Interviewer: A tryptophan stands out on one face of the target, a bacterial response regulatory domain-containing protein. The binder is a nanobody, and both chains are numbered sequentially, with no antibody scheme.

Target: MGTALVVEDSSTDMQIITSCLQQGGINVLVAHSGEEALAKISTQKPDVIILDIVLPGRSGFEVCRELKTAAETSNIPVVICSTKGGEMDKFWGMKQGADAYLAKPVDQNELVRTVKQLIRP

Starting nanobody: QLQLVESGGGLVQAGGSLRLSCTASGSVEIQGWFRQGPGKEREFVAVIDVDGGETYYVDSVKGRFTISRDNAKNTLYLQMNSLKSEDTAVYYCAAIRAESNSIEDYWGKGTRVTVSS

Modelled complex:
Amino acid sequence: MGTALVVEDSSTDMQIITSCLQQGGINVLVAHSGEEALAKISTQKPDVIILDIVLPGRSGFEVCRELKTAAETSNIPVVICSTKGGEMDKFWGMKQGADAYLAKPVDQNELVRTVKQLIRP
Amino acid sequence: QLQLVESGGGLVQAGGSLRLSCTASGSVEIQGWFRQGPGKEREFVAVIDVDGGETYYVDSVKGRFTISRDNAKNTLYLQMNSLKSEDTAVYYCAAIRAESNSIEDYWGKGTRVTVSS
């Protein structure tokens, strides 16, 4: 059973994403900003990070780049989950190091499948 | 404010070729082409990473269209070969800027391509 850190500012979107993951048998940690996420990762490393682009302070693109450039976190898969589902937004997210990009509204089966594939060694 | 200026559209016979250009007024990280055909929604065509030159294309244009850049001229290109009537559309240049944390893309005004049978 894997653990996902969900980084999301919206309480509605947070509930949707966490409920999807929990129903898929995935343990969930939550953070409401990039800064909170980094603090939680330093104390407990998740198996995957689910990251919204629109966050208070630093954007999710910036957070993703930071996670992927630091030695301690660069091996943790990152799934971007965003209302911006266009192909250029996806391409840019993947260039920041994201391992997957999912458009909102989130399909539960797609989210769980994507996460389980990324947690697999 | 970033400006994107497309050119090179026109009327071309099916099976023909056309090259579109898009000059950007400032630095960009990612550029791409979108198109909107008659009665259709705007759709993605191709994208290029300015630094590494990595590209990605919609399946319907693979092998026929080539996206490229001249970084010295800050100009994006789309070489369109083996054109089909389905390629008739207004083609838009789009960009993501290096200094932006925005989730909004920058867009040109478009250039019309008409493929006649």

How do they meet?

Designer: Every structure and outcome here is computed, and none is measured. The tryptophan, W92, forms a hydrophobic helical patch with target M88 and F91. Binder I30 touches all three, V47 covers M88 and F91, and I96 covers M88 and W92. At the edge, binder D49 makes a salt bridge with target K95.

Interviewer: Does I30A+G32K+I48V+E104L show enhanced predicted affinity over the start?

Designer: No, greatly diminished, and no reliable complex emerges. Alanine shortens binder I30, in CDR1, while lysine adds bulk and charge where G32 grazes target M88. Either could spoil the fit, though the four swaps can't be separated.

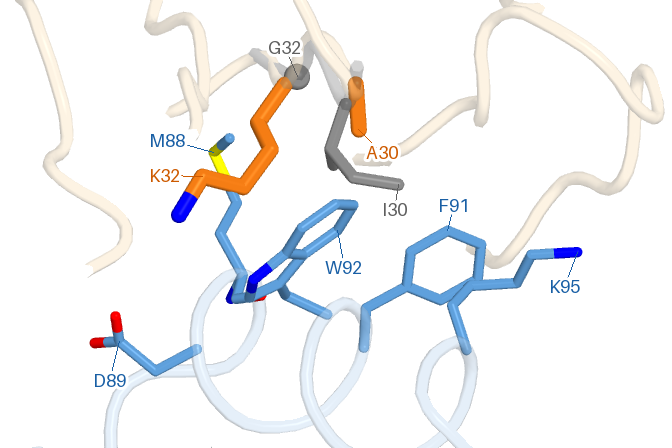
I30A+G32K overlaid on the earlier pose near target M88, F91 and W92, with old side chains gray, new ones orange and target residues blue. Each close-up shows one of several predicted models, with close polar atoms joined by dashes; the text goes by what most predictions agree on, which may be fewer bonds.

Interviewer: True or false: A98D is predicted to bind less tightly than the start.

Designer: False; binding is expected to be roughly equal. In CDR3, the alanine has no lasting contact, whereas aspartate meets target F61 and hydrogen-bonds to W92. But it lies near the target's negative E62, and binder I96 leaves W92, which may cancel the gain. The start remains the working design.

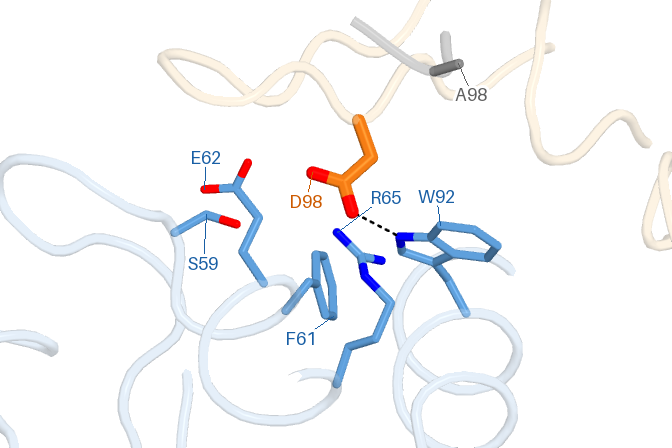
A98D near target F61, E62 and W92, with the old binder overlaid on the new pose.

Interviewer: Any binding penalty from G32P+E54P?

Designer: Yes, a predicted penalty, and the binder's placement becomes uncertain. Binder E54 no longer has its glutamate to rest on target F91, and G32 is close to target M88. Proline restricts the backbone and removes an amide hydrogen, so either swap might distort the binding face.

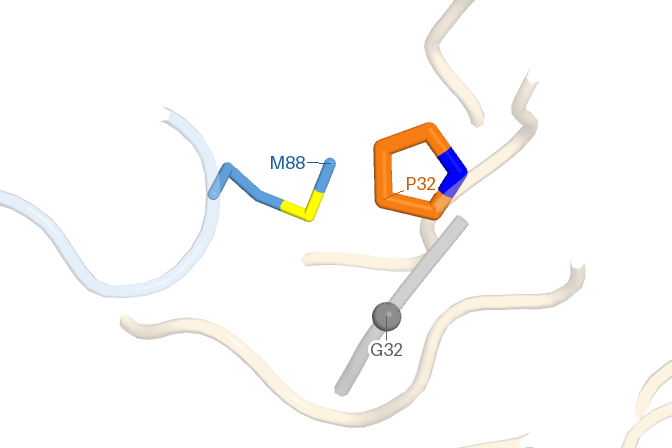
G32P beside target M88.

Interviewer: Does V47N+I48M enhance modelled affinity?

Designer: No, it falls sharply, with no dependable pose. Framework residue V47 lies against target M88 and F91, while binder I48 only brushes F91. Burying a polar amide in that greasy spot is a plausible cause, although the methionine may contribute.

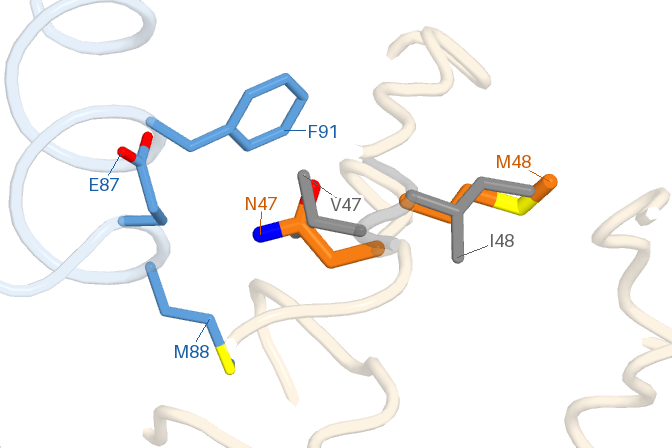
V47N+I48M overlaid on the earlier pose beside target E87, M88 and F91.

Interviewer: True or false: I103V loosens predicted binding.

Designer: False; it is predicted to bind more tightly, and it joins the working design. In CDR3, isoleucine touches target V54. Valine instead sits against target M88 and D89, with a backbone hydrogen bond to D89, and binder N101 takes over at V54. Losing one carbon seems to let the loop settle differently.

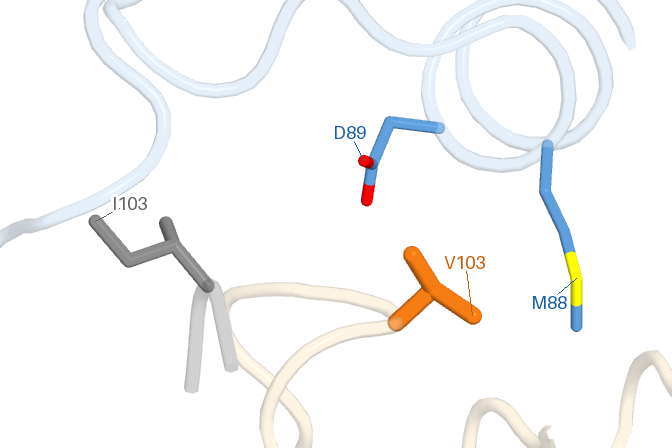
I103V near target M88 and D89, with the old binder overlaid on the new pose.

Interviewer: Any penalty from E29D+I30T+D49N?

Designer: Yes, a large computed one, with no trustworthy arrangement. The swaps shorten the side chain on target W92, make the central I30 more polar and neutralize the partner of target K95. Each looks modest, but together they plausibly weaken both packing and charge pairing.

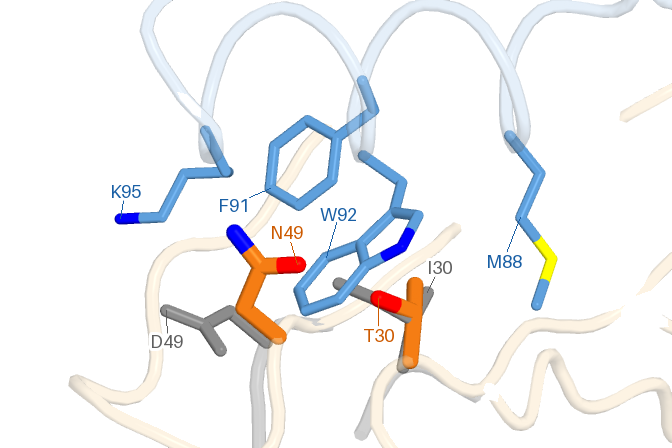
I30T+D49N overlaid on the earlier pose near target M88, F91, W92 and K95.

Interviewer: Does I30H+D49H+A98H improve predicted affinity over the working design?

Designer: No, it is much diminished, and the binding mode is unresolved. Histidine probably replaces neither I30's aliphatic packing nor D49's attraction to target K95. Binder A98 only skims target S59 and E62, and that swap's share is unknown.

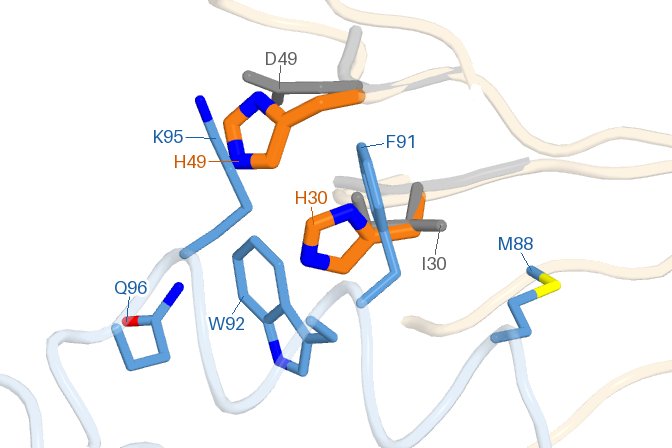
I30H+D49H overlaid on the earlier pose near target M88, F91, W92 and K95.

Interviewer: True or false: E29Y+I30W+A94Y+V103D is expected to bind less tightly.

Designer: True, far less, and the prediction settles on no clear complex. Three large aromatics may crowd target M88, F91 and W92. The aspartate also puts negative charge where binder V103 touches target D89, inviting repulsion.

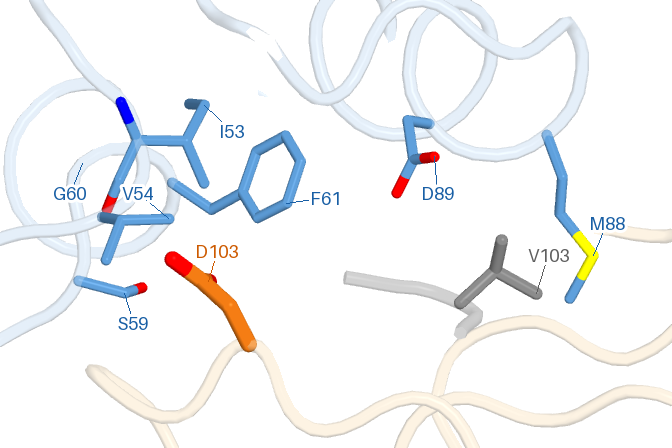
V103D overlaid on the earlier pose near target F61, M88 and D89.

Interviewer: Any binding cost to A98D+S102E?

Designer: Yes, a predicted cost. Binder D98 hydrogen-bonds to target S59 and meets F61, again near E62. Binder S102 rests on target K84, but glutamate finds no steady partner despite its complementary charge, and binder N101 loses target V54. Since A98D alone is neutral in an earlier round, suspicion falls on S102E or the combination.

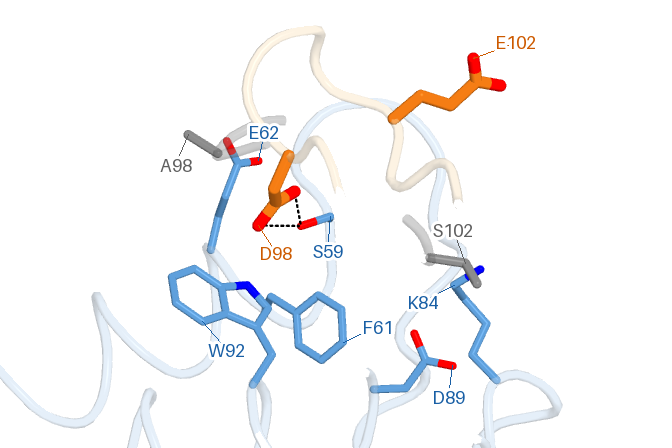
A98D+S102E near target S59, F61, E62 and K84.

Interviewer: Does D49T+I96W show enhanced computed affinity?

Designer: No, greatly diminished, without a credible pose. Threonine cannot keep the salt bridge to target K95, and tryptophan may be too big for the space binder I96 fills against target M88 and W92.

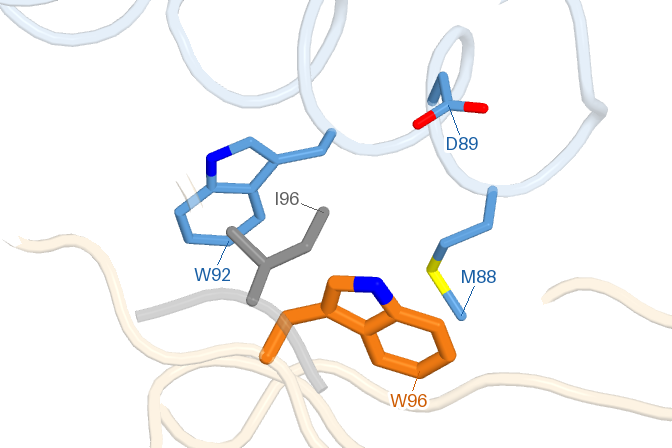
I96W beside target M88, D89 and W92.

Interviewer: True or false: I30L+N101I weakens predicted binding.

Designer: False; predicted binding tightens, and both swaps stay. Leucine keeps the contacts with target M88, F91 and W92. Binder position 101 trades packing on target V54 for light touches there and on I53, S59, F61, K84 and D89. A hydrophobic side chain may suit that partly greasy surface, but the contacts don't show which swap helps.

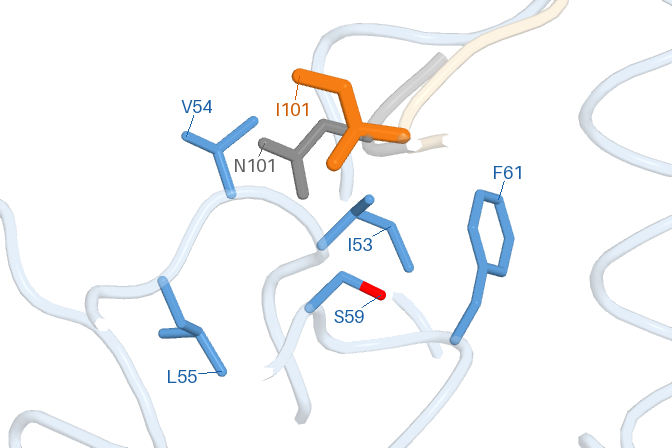
N101I near target I53, V54, S59 and F61.

Interviewer: Any penalty from E54D+A98D+S100G?

Designer: None; it's a predicted bonus, and all three carry forward. The pose shifts. Binder D98 now lies against target F61 and W92, hydrogen-bonds to W92 and forms a salt bridge with R65. Where serine only grazes the target, G100 bonds backbone to backbone with S59. Binder D54 keeps the glutamate's bridge to target K95 but leaves F91.

Elsewhere, binder D105 pairs with target K84, though near the like-charged D89, and V103 moves from target M88 to F61. Binder I96 and S102 lose target W92 and K84, respectively. Glycine's flexibility may let D98 fit as it doesn't in earlier rounds.

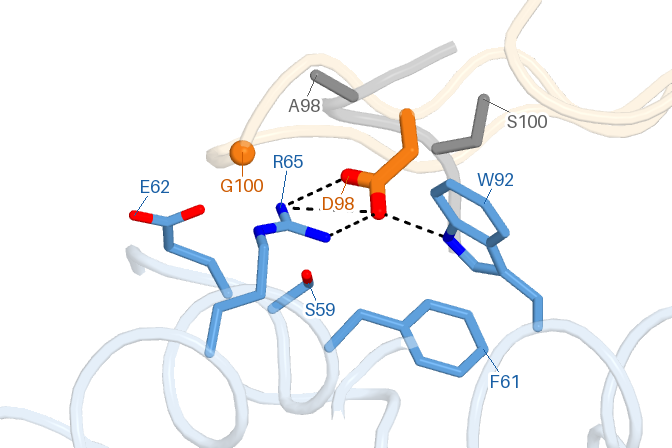
A98D+S100G near target S59, F61, R65 and W92.

Interviewer: Does D54M+V103F enhance expected affinity?

Designer: No, it drops steeply, and the binder has no convincing placement. Methionine removes a charge partner for target K95. Phenylalanine may overfill the space binder V103 occupies against target F61 and K84.

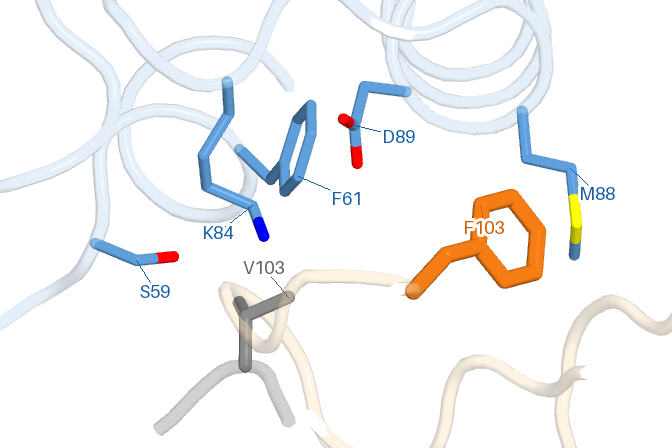
V103F overlaid on the earlier pose near target F61, K84 and D89.

Interviewer: True or false: I96L is modelled to bind less tightly than the working design.

Designer: True, so isoleucine stays this round. Leucine keeps target M88 and D89 and adds W92, but binder D98 loses its salt bridge to target R65. That loss may outweigh the extra packing.

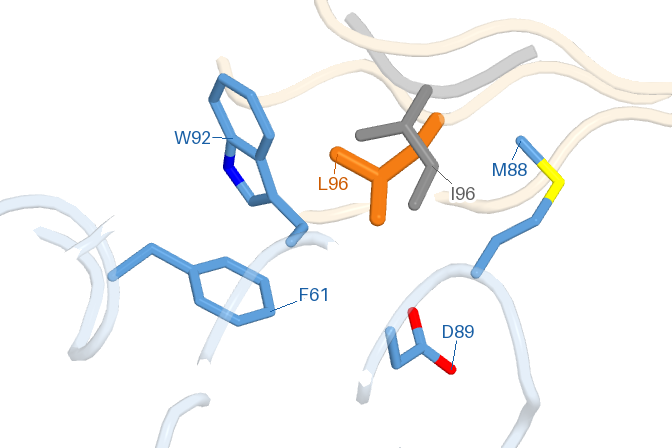
I96L among target F61, M88, D89 and W92.

Interviewer: Any binding penalty from V28A+G52D?

Designer: None; the prediction improves, and both are kept. Binder position 28 has no stable contact either way. In CDR2, D52 makes a salt bridge to target K95 where glycine offers nothing, and binder F44 gains target M88. Another acid around that lysine is the likelier explanation, though it isn't tested alone.

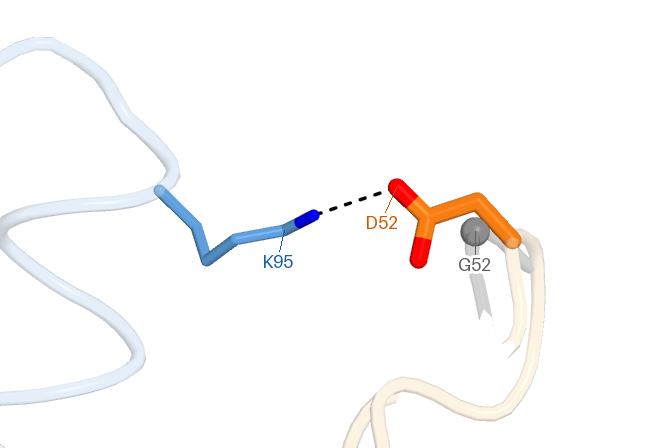
G52D beside target K95.

Interviewer: Does E29N+T55S+I96L+E99T show enhanced predicted affinity?

Designer: Yes, enhanced, and all four enter the working design. Binder N29 still rests on target W92, S55 still just brushes F91, and position 99 has no steady contact. Binder L96 adds target W92 again, while D98 picks up F61 and binder F44 loses M88. Since I96L alone hurts in an earlier round, context seems to matter. Shedding two negative charges might help near the target's acids, but the contacts don't settle it.

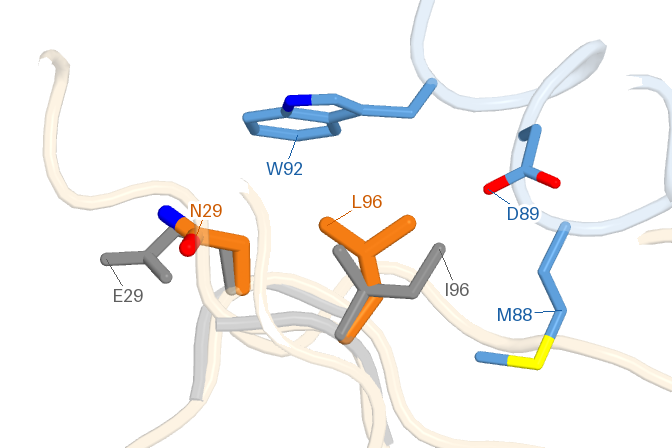
E29N+I96L near target M88, D89 and W92.

Interviewer: True or false: D54I+A94F is predicted to bind less tightly.

Designer: True, by a wide margin. Binder D54 at this point touches target F91 and pairs with K95, while isoleucine scarcely reaches either. At the base of CDR3, F94 packs on target M88 more fully than alanine, but binder D98 loses target F61. The added bulk apparently can't repay those losses, and may cause some.

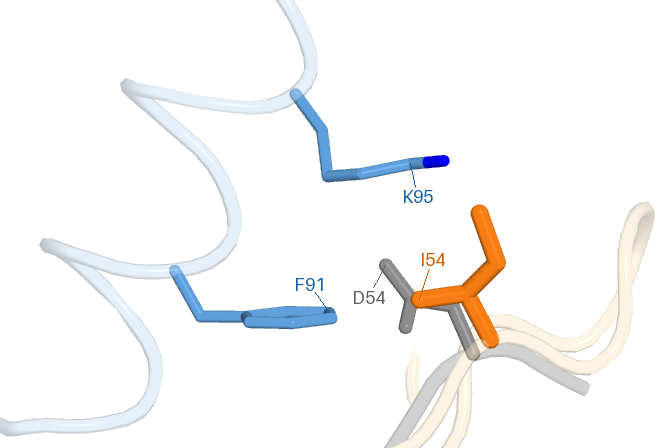
D54I beside target F91 and K95.

Interviewer: Any penalty from Q31F+L96I+D98V?

Designer: Yes, a heavy predicted one. Binder position 31 only grazes target M88 with either side chain. Isoleucine at 96 gives up target W92, and V98 loses the aspartate's packing on F61 and W92 along with its hydrogen bond. Loosening that tryptophan at two positions probably explains much of the drop.

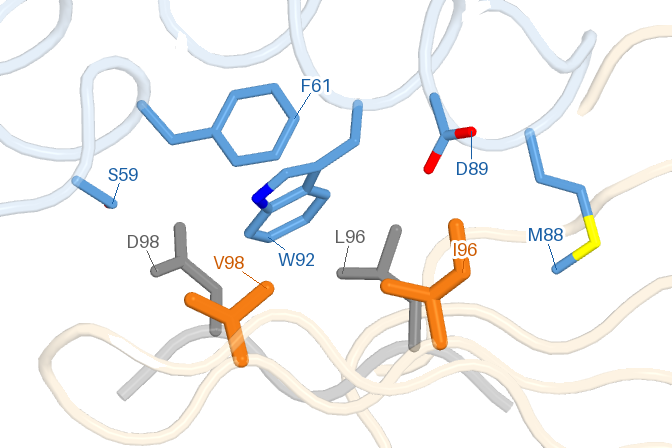
L96I+D98V near target F61, M88, D89 and W92.

Interviewer: Does Y56L enhance computed affinity?

Designer: No, it's comparable, so tyrosine stays. Both side chains lie against target F91, suggesting that this position beside CDR2 needs hydrophobic surface more than a ring or hydroxyl.

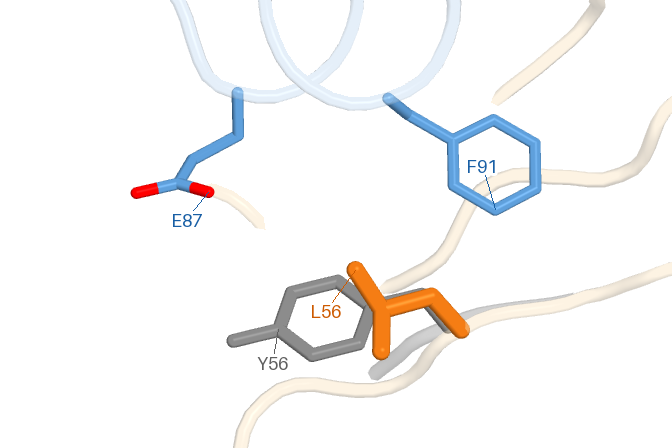
Y56L beside target E87 and F91.

Interviewer: Which design comes out best overall?

Designer: The one carrying V28A+E29N+I30L+G52D+E54D+T55S+I96L+A98D+E99T+S100G+N101I+I103V. It is predicted to bind far better than the start, with a confidently modelled interface.

Its sequence: QLQLVESGGGLVQAGGSLRLSCTASGSANLQGWFRQGPGKEREFVAVIDVDDGDSYYVDSVKGRFTISRDNAKNTLYLQMNSLKSEDTAVYYCAALRDTGISVEDYWGKGTRVTVSS

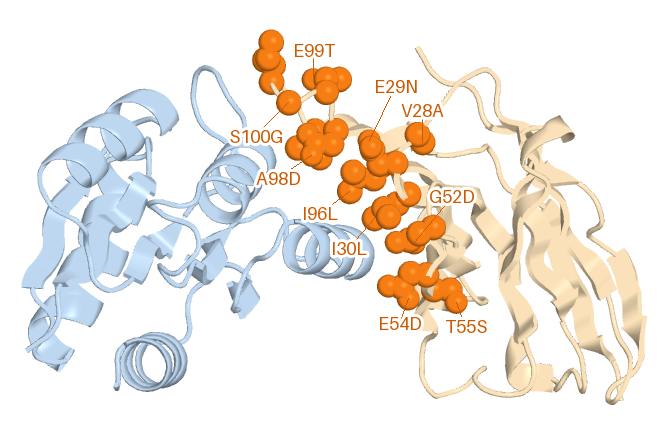
The final complex, with the target pale blue, the binder pale orange and side chains that differ from the start as orange spheres.

Interviewer: What does this target want from a binder?

Designer: The predictions favor medium aliphatic side chains at binder positions 30, 47 and 96, covering target M88, F91 and W92. Binder F34 adds packing on M88, as do F44 on target E87, N29 on W92, and tyrosine or leucine at 56 on F91.

Around that core, they favor acids at binder 49, 52 and 54 to meet target K95. In CDR3, they favor D98 against target F61 and W92 together with G100 bonding to target S59, a compact valine at 103 by target F61 and K84, and D105 pairing with K84.

They disfavor designs that make the core polar, strip acids from around target K95, put prolines in the binding face, or add large aromatics at binder 30, 94, 96 or 103. Those warnings come from combined swaps, so they are firmer as patterns than as verdicts on single residues.